Side-chain swaps in an antibody Fv against a Microvirga DUF6894 protein

The starting design is an antibody Fv that sits with loops from both its heavy chain (HC) and light chain (LC) against a DUF6894 domain-containing protein from Microvirga. Every structure and binding outcome here is computed, not measured.

Target: MPKYFFNIVLDGQSTLDGLGQPFPDEITARAHARHLTLLLADRCRDPMNSFVAVSGMDGRLIFKVAFQPSETQT

Starting design: VH: QVQLQQSGAELVKPGASVKLSCTPSGFSFDDADIQWVKQRPEQGLEWIGRIFPKNGNTKYDPKFQGKATITADTSSNTAYLQLSSLTSEDTAVYYCASLDWGYEDFNISVYWGQGTTVTVSS VL: DIEMTQSPSSLGVSVGEKVTMSCKSSQNLFNIFNQKNGLAWYQQKPGQSPKLLIYWASTRASGVPDRFTGTGSGTDFTLTISSVKAEDLAVYYCQQLLTLPFTFGAGTKLELK

A model of the two together, with the target as the first chain:
């Protein structure tokens, strides 16, 4: 089962995934990346500089998932 | 049953190079994470680096940069550790280990080879 | 690099005693990607390869007896052997599995008195 590496950039601060995590395919890995953005949403102050970058075992970027903005002030 | 078979003991002269082998069985080499660990006599464990055999991607501890070269050959299901410019500091047992972990349960398995003793003598 | 500090370096015990040993990391080992502490414990008996005992700080590997317990989180971790047996004479190593390089502690040697 291929491994995916989830590198989190939160408000310009990087957290690198040293171990990786196995997923059956890119679709499930992308779902996990979206889950991470939701899990960390309350810590995100700057969505423009925040994302999860997912790379494969060869170290190449596959995709990024942006953080959603904080709920709208109204 | 998972096993990691390592090559036999090496007696080598300073300045030479040596290439150690690690042949896993009982699991998929394509998805393997093969790591190398050094242990000097009466000393602790030192992480050298790892390779993903499927694509040859390697990472090293910076202190082994230039000393160690990790490679893999998927046709023979074998990983290699090459040590260059040998000195007495390279006298150690060298282990290969395979790290694997589960998609949903996060269960980790770590399998160790039996170790290869390298002795660098003048 | 994350520095791993183990204490004590050696420990003399009698069969049947409870033993604790410490592993401290220079950085928090909480892995945000899987919500677990990236800390493993290994046992190495004389003349043998290391053997995985505990992973994610507190999960026993398959086949490891219940007398081995890992606890702790963040930067402070403990391995406990509830009632030492003669076959537990070994060096115990911790290793962080958070960021490369995956560094080990220097080990705690368990000896019979």
């Amino acid at each position: 089962m291929p491994k995916y590496f989830f590198n989190i950039v939160l408000d310009g601060q990087s957290t690198l995934d040293g171990l990786g995590q196995p997923f059956p395919d890119e679709i499930t890995a992308r779902a996990h990346a979206r889950h991470l953005t939701l899990l960390l949403a309350d810590r995100c102050r700057d969505p423009m500089n925040s994302f999860v970058a997912v790379s494969g075992m060869d170290g190449r970027l596959i995709f990024k998932v942006a953080f959603q903005p904080s709920e709208t002030q109204t | 049953q998972v096993q990691l078979q390592q090559s036999g003991a090496e007696l080598v002269k300073p300045g030479a190079s040596v290439k150690l082998s690690c042949t896993p069985s009982g699991f998929s080499f394509d998805d393997a994470d093969i790591q190398w660990v050094k242990q000097r006599p009466e000393q602790g464990l030192e992480w050298i680096g790892r390779i993903f055999p499927k694509n040859g991607n390697t990472k090293y501890d910076p202190k082994f940069q230039g000393k160690a070269t990790i490679t893999a050959d998927t046709s023979s299901n074998t990983a290699y550790l090459q040590l260059s410019s040998l000195t007495s500091e390279d006298t150690a047992v060298y282990y290969c280990a395979s790290l694997d972990w589960g998609y949903e349960d996060f269960n980790i398995s770590v399998y160790w080879g039996q170790g290869t003793t390298v002795t660098v003598s003048s | 690099d994350i520095e791993m500090t183990q204490s004590p370096s050696s420990l003399g015990v009698s069969v049947g005693e409870k033993v604790t040993m410490s592993c401290k990391s220079s950085q928090n080992l909480f892995n945000i990607f899987n919500q677990k502490n990236g800390l493993a414990w290994y046992q190495q008996k004389p003349g043998q390869s290391p053997k995985l005992l505990i992973y994610w700080a507190s999960t026993r590997a398959s086949g490891v007896p219940d007398r081995f317990t890992g606890t702790g989180s963040g930067t402070d971790f403990t391995l406990t052997i509830s009632s030492v047996k003669a076959e537990d004479l070994a060096v115990y190593y911790c290793q962080q599995l958070l960021t490369l390089p995956f560094t080990f502690g220097a080990g705690t040697k368990l000896e019979l008195k």

Numbering runs sequentially along each chain, not by an antibody scheme. In the middle of the interface, HC W101 lies along the target loop from L19 to P22, while HC L99, LC W56 and LC F102 gather around target L19. On one side, HC D31 and Y103 meet target M1, HC D33 forms a salt bridge with target K3, and HC F52 rests on target F5 and M57. On the other, LC F33 lies against target F6, I8 and T15 through D17, its backbone hydrogen bonding to target H32.

If you swap HC L to M at position 99 and HC Y to D at position 103, predicted binding stays about level, and the starting design is kept. Methionine covers target L19 as leucine did. The tyrosine spanned target M1 and P22 through P24, whereas aspartate only grazes M1. New contacts, including a hydrogen bond from LC N34 to target Q21, may compensate.

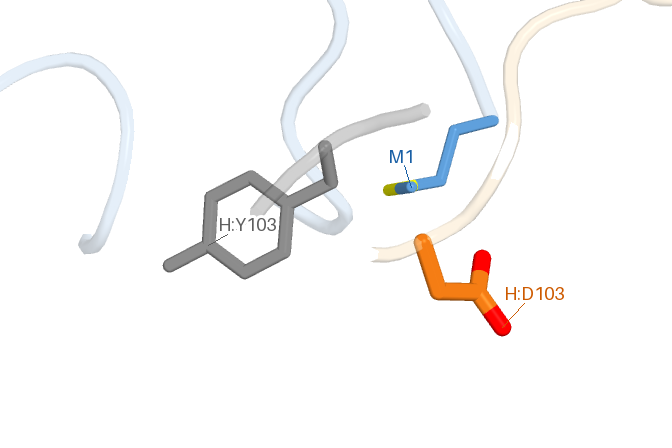
HC Y to D at position 103 near target M1, with the old binder laid onto the new pose, the old side chain gray, the new orange and the target blue. Dashes in these pictures mark polar contacts in a single prediction; a bond that most other predictions lack is treated as absent in the text.

Following HC F to Y at position 52 and LC F to W at position 33, the target is predicted to be bound far worse than by the starting design. Both phenylalanines sat on largely hydrophobic patches, where an added hydroxyl or a larger ring may fit poorly. No reliable pose emerges to check this.

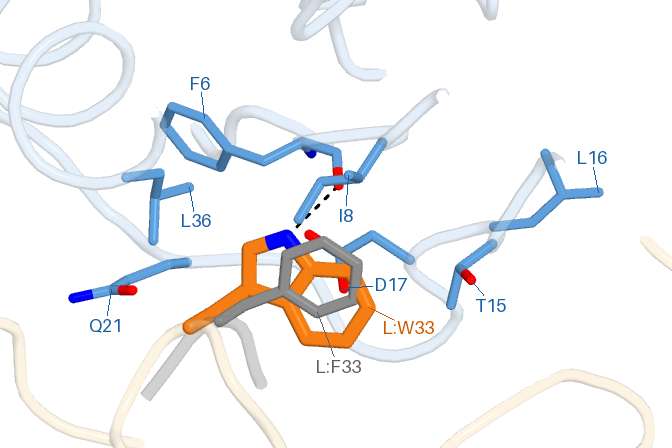
LC F to W at position 33, with target F6, I8, D17 and L36.

Swapping HC D to L at position 31 and HC F to W at position 52 makes predicted binding far worse. Leucine cannot make the aspartate's hydrogen bond to the target M1 backbone, and tryptophan may crowd target F5 and M57, though the new contacts are uncertain.

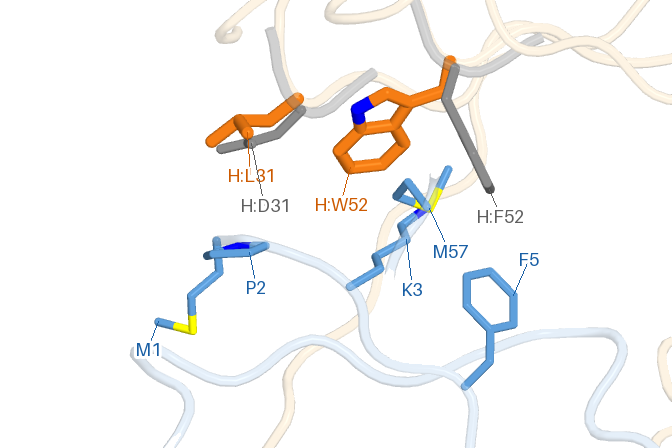
HC F to W at position 52 and D to L at position 31, with target M1, K3, F5 and M57.

All told, the design with HC D to Q at position 33 and LC N to L at position 34 is expected to bind far more weakly. Glutamine removes the charge that paired with target K3, and leucine puts a nonpolar group where asparagine brushed target Q21. Either could matter, and the complex is too uncertain to say more.

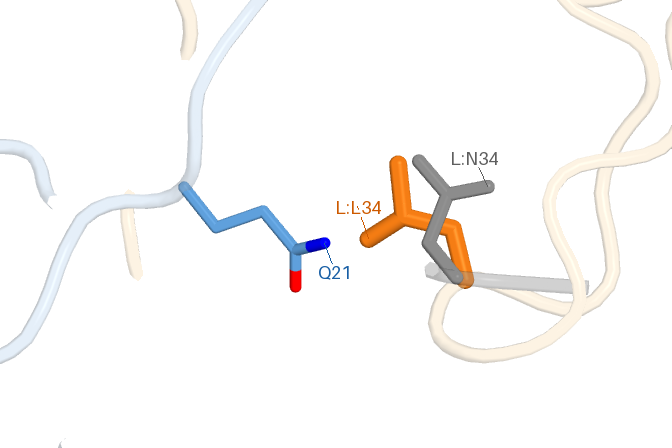
LC N to L at position 34, with target Q21.

With the starting design still the baseline, HC F to L at position 52 plus LC Q to R at position 35 sharply lowers predicted affinity. Leucine gives up the flat ring against target F5 and M57, while arginine brings charge to a position that touched target L39. Neither can be placed with confidence.

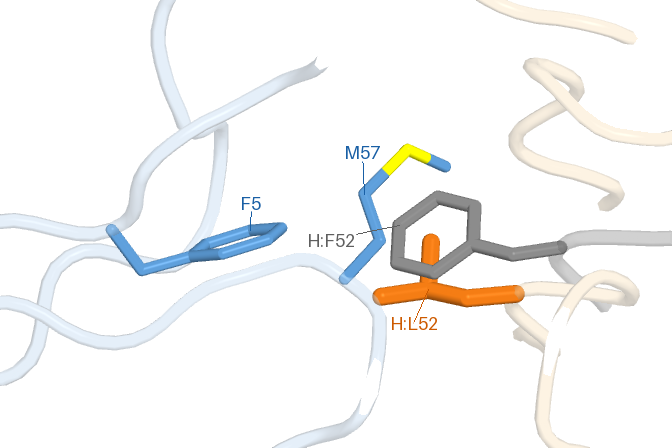
HC F to L at position 52, with target F5 and M57.

Next come HC G to Y at position 102, LC F to W at position 33 and LC L to I at position 100. This design is predicted to bind far more weakly than the best so far. The glycine and leucine only skimmed target P22 and G18, respectively. Bulk beside P22, or tryptophan on the target F6 patch, may obstruct docking, but there is no dependable pose to inspect.

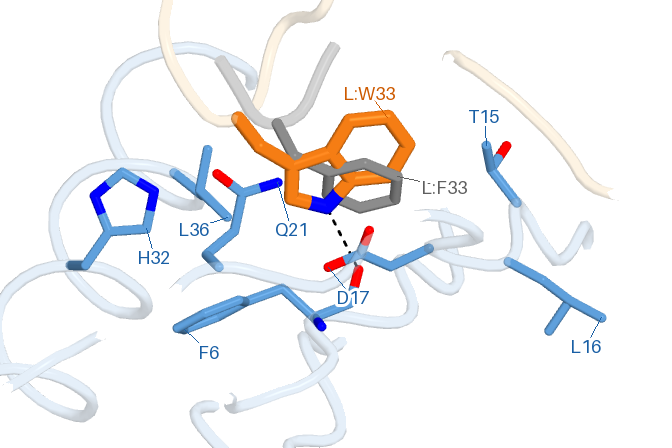
LC F to W at position 33, with target F6, D17, H32 and L36.

If you swap HC D to R at position 31 and HC G to S at position 102, predicted binding drops steeply. Arginine reverses the charge near target M1 and K3, and serine may restrict a turn that glycine allows. Both are inferences, since the binder finds no convincing placement.

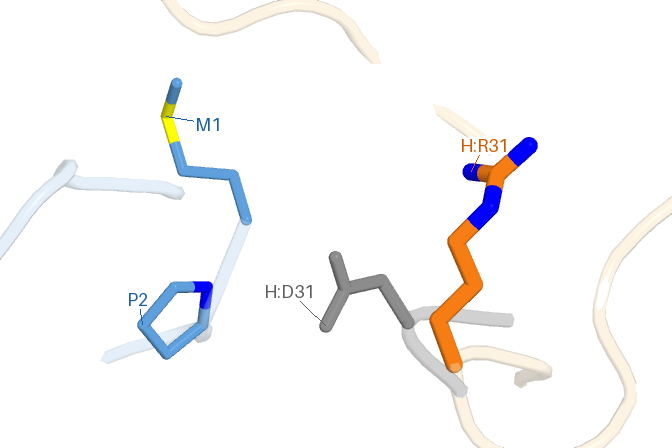
HC D to R at position 31, with target M1 and P2.

Following HC F to W at position 52, HC Y to L at position 103, LC N to S at position 34 and LC Q to V at position 35, modelled binding is far worse. These disturb both flanks at once, from target F5 and P24 across to L39. The pose is unresolved, and no single swap can be blamed.

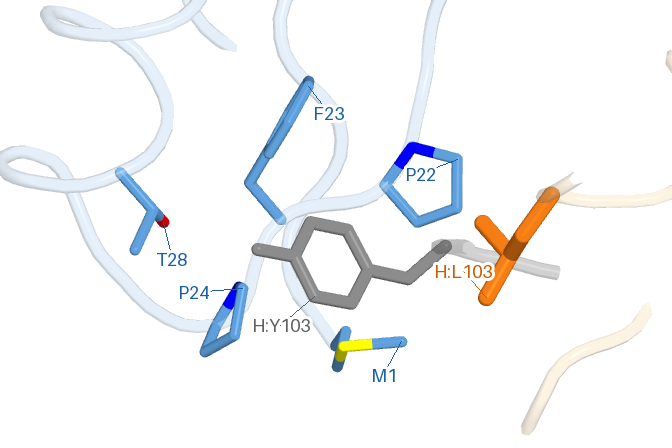
HC Y to L at position 103, with target M1, P22, F23 and P24.

Swapping HC F to W at position 52 and LC I to N at position 32 makes predicted binding worse. Asparagine is probably a poor substitute for isoleucine against target I8 and T15, and tryptophan again enlarges the ring facing target F5. Where they settle is unclear.

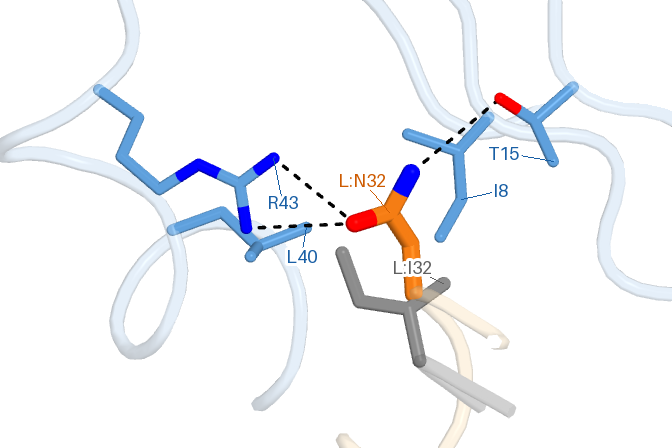
LC I to N at position 32, with target I8, T15, L40 and R43.

All told, a design with four HC swaps, D to G at position 31, N to S at position 55, N to D at position 57 and S to K at position 109, is predicted to bind more strongly and becomes the best so far. The HC G31 backbone hydrogen bonds to target K3, whose salt bridge moves from HC D33 to HC D100, and HC W101 now touches that lysine too. Removing the side chain may let K3 settle in. HC S55 keeps the hydrogen bond to the target M57 backbone, HC D57 stays against target D58, and HC K109 makes no lasting contact.

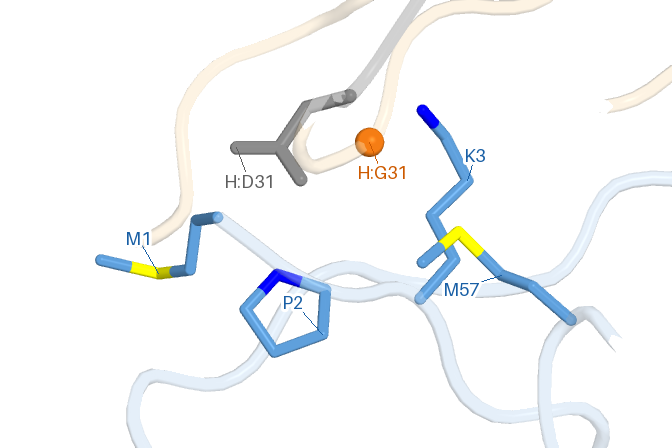
HC D to G at position 31, with target M1, P2, K3 and M57.

Against that new baseline, HC D to N at position 30, LC F to Y at position 33 and LC N to T at position 34 greatly lower predicted affinity. The aspartate touched target M1, and the LC asparagine skimmed target L19 and Q21. Tyrosine's hydroxyl may be unwelcome near target F6 and I8, although no trustworthy pose shows this.

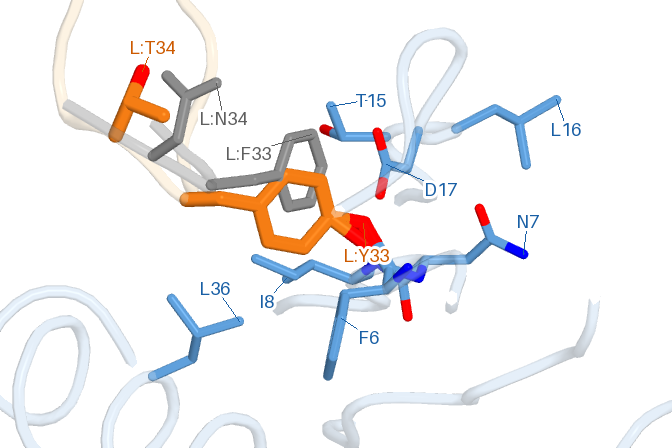
LC F to Y at position 33 and N to T at position 34, with target F6, I8, D17 and L36.

Next come HC D to S at position 30 and HC I to F at position 108. This design is predicted to bind more strongly and is carried forward. Serine leaves target M1 and just grazes M57, while neither side chain at HC 108 steadily touches the target. The salt bridge from HC D100 to target K3 also goes, so the contacts do not explain the gain.

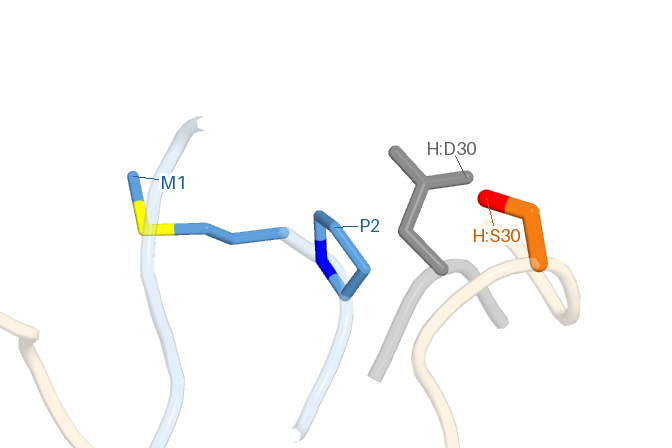
HC D to S at position 30, with target M1 and P2.

If you now swap HC F to Y at position 29 and HC N to K at position 107, predicted binding goes up, and both are kept. Neither position holds the target before or after. However, HC S30 now lies against target M1 and hydrogen bonds to its backbone, and HC D100 regains target K3, suggesting an indirect effect on loop shape.

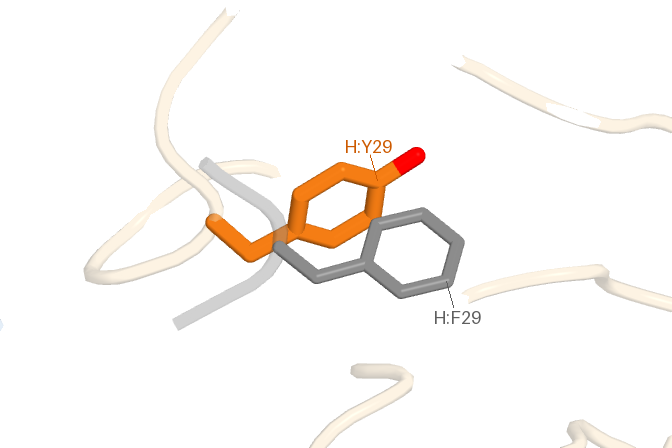
HC F to Y at position 29, with no target residue close enough to draw.

Following HC D to N at position 57 and LC I to F at position 32, the target is expected to be bound worse than by the best design so far. Asparagine adds a hydrogen bond to the target M57 backbone, and phenylalanine reaches target L36 and L39 as well as the L40 that isoleucine touched. HC F106 loses target Q21, so the larger ring may shift the fit, but the contacts give no clear cause.

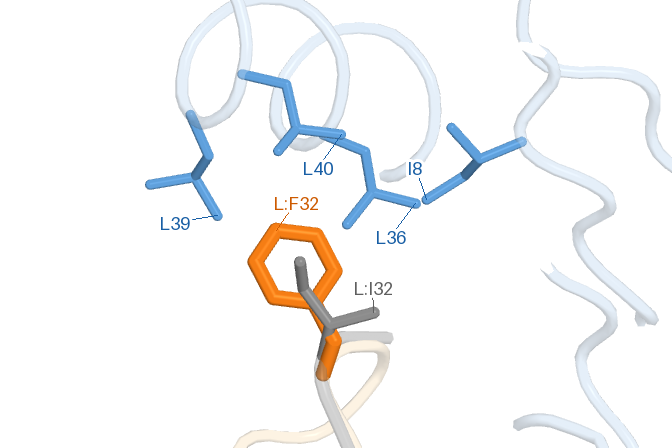
LC I to F at position 32, with target I8, L36, L39 and L40.

Combining HC D to N at position 57 with LC F to I at position 33 and LC L to F at position 98 makes predicted binding better, giving a new best design so far. Asparagine again bonds to the target M57 backbone and removes a negative charge beside target D58. Isoleucine keeps target F6, I8, D17 and the backbone bond to H32, trading T15 and L16 for L36. A compact branched side chain may suit this patch between strand and helix, though the swap is not isolated. LC F98 lacks even the leucine's faint contact with target G18 and L19.

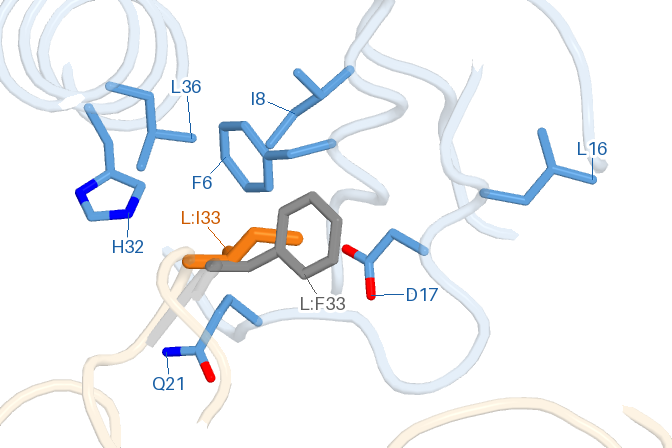
LC F to I at position 33, with target F6, I8, D17, H32 and L36.

All told, the design with HC D to L at position 100 and LC N to A at position 34 is predicted to bind far more weakly. No credible pose remains. Leucine cannot keep the salt bridge to target K3, nor alanine the side-chain hydrogen bond to target Q21, so one or both links probably matter.

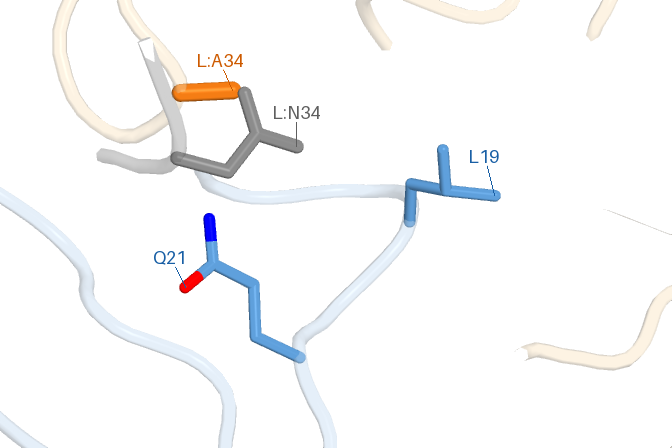
LC N to A at position 34, with target L19 and Q21.

Relative to the best design so far, HC S to N at position 30 and HC Y to W at position 103 leave predicted affinity about the same and are not kept. Tryptophan adds target P22 to the tyrosine's M1, F23 and P24. Asparagine still touches target M1 but loses the hydrogen bond, and HC N57 loses its bond to target M57, so gains and losses may cancel.

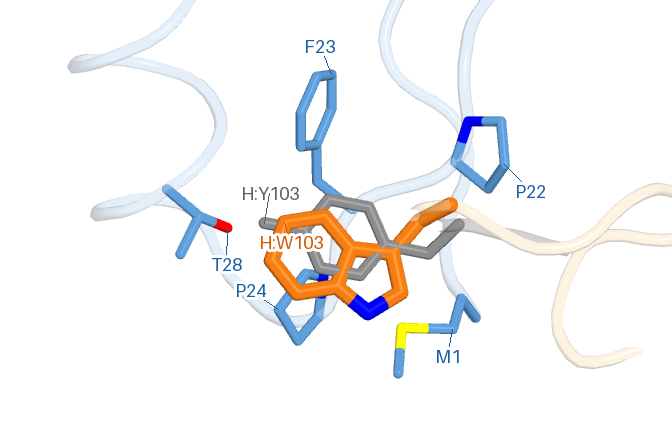
HC Y to W at position 103, with target M1, P22, F23 and P24.

The best design overall carries HC Y29, S30, G31, S55, K107, F108 and K109 with LC I33 and F98, while HC 57 is back to its original asparagine. Its interface is confidently modelled, and it is predicted to bind far better than the start.

Final design: VH: QVQLQQSGAELVKPGASVKLSCTPSGFSYSGADIQWVKQRPEQGLEWIGRIFPKSGNTKYDPKFQGKATITADTSSNTAYLQLSSLTSEDTAVYYCASLDWGYEDFKFKVYWGQGTTVTVSS VL: DIEMTQSPSSLGVSVGEKVTMSCKSSQNLFNIINQKNGLAWYQQKPGQSPKLLIYWASTRASGVPDRFTGTGSGTDFTLTISSVKAEDLAVYYCQQLFTLPFTFGAGTKLELK

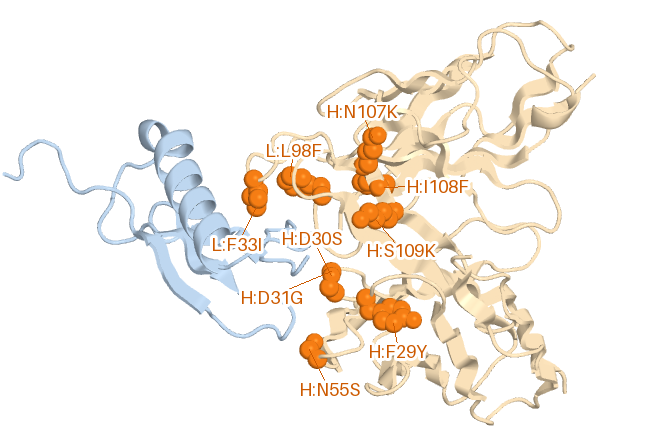
The whole final complex, with the target pale blue, the binder pale orange and side chains that differ from the start as orange spheres.

The predictions favor a binder that covers the target loop from G18 to P22 with hydrophobic side chains, here HC W101 and F106 and LC W56, L100 and F102. At the target's N terminus they favor an acid for K3, supplied by HC D100, and glycine at HC 31, whose backbone bonds to M1 and K3. Small neutral polar residues suit HC 55 and 57 beside target M57 and D58, and asparagine suits LC 34 beside target Q21. The flanks appear to want closely fitted hydrophobes: phenylalanine at HC 52 on target F5 and M57, and isoleucines at LC 32 and 33 against target F6, I8, L36 and L39. HC 103 is more forgiving, and loop positions that make no contact may still help.

The predictions argue against replacing HC F52, HC G102, LC I32, LC N34 or LC Q35, removing the acid paired with target K3, putting leucine or arginine at HC 31, or putting tyrosine or tryptophan at LC 33. Every swap came with others, so these warnings are firmest where several substitutions point the same way, as at HC 52 and LC 34.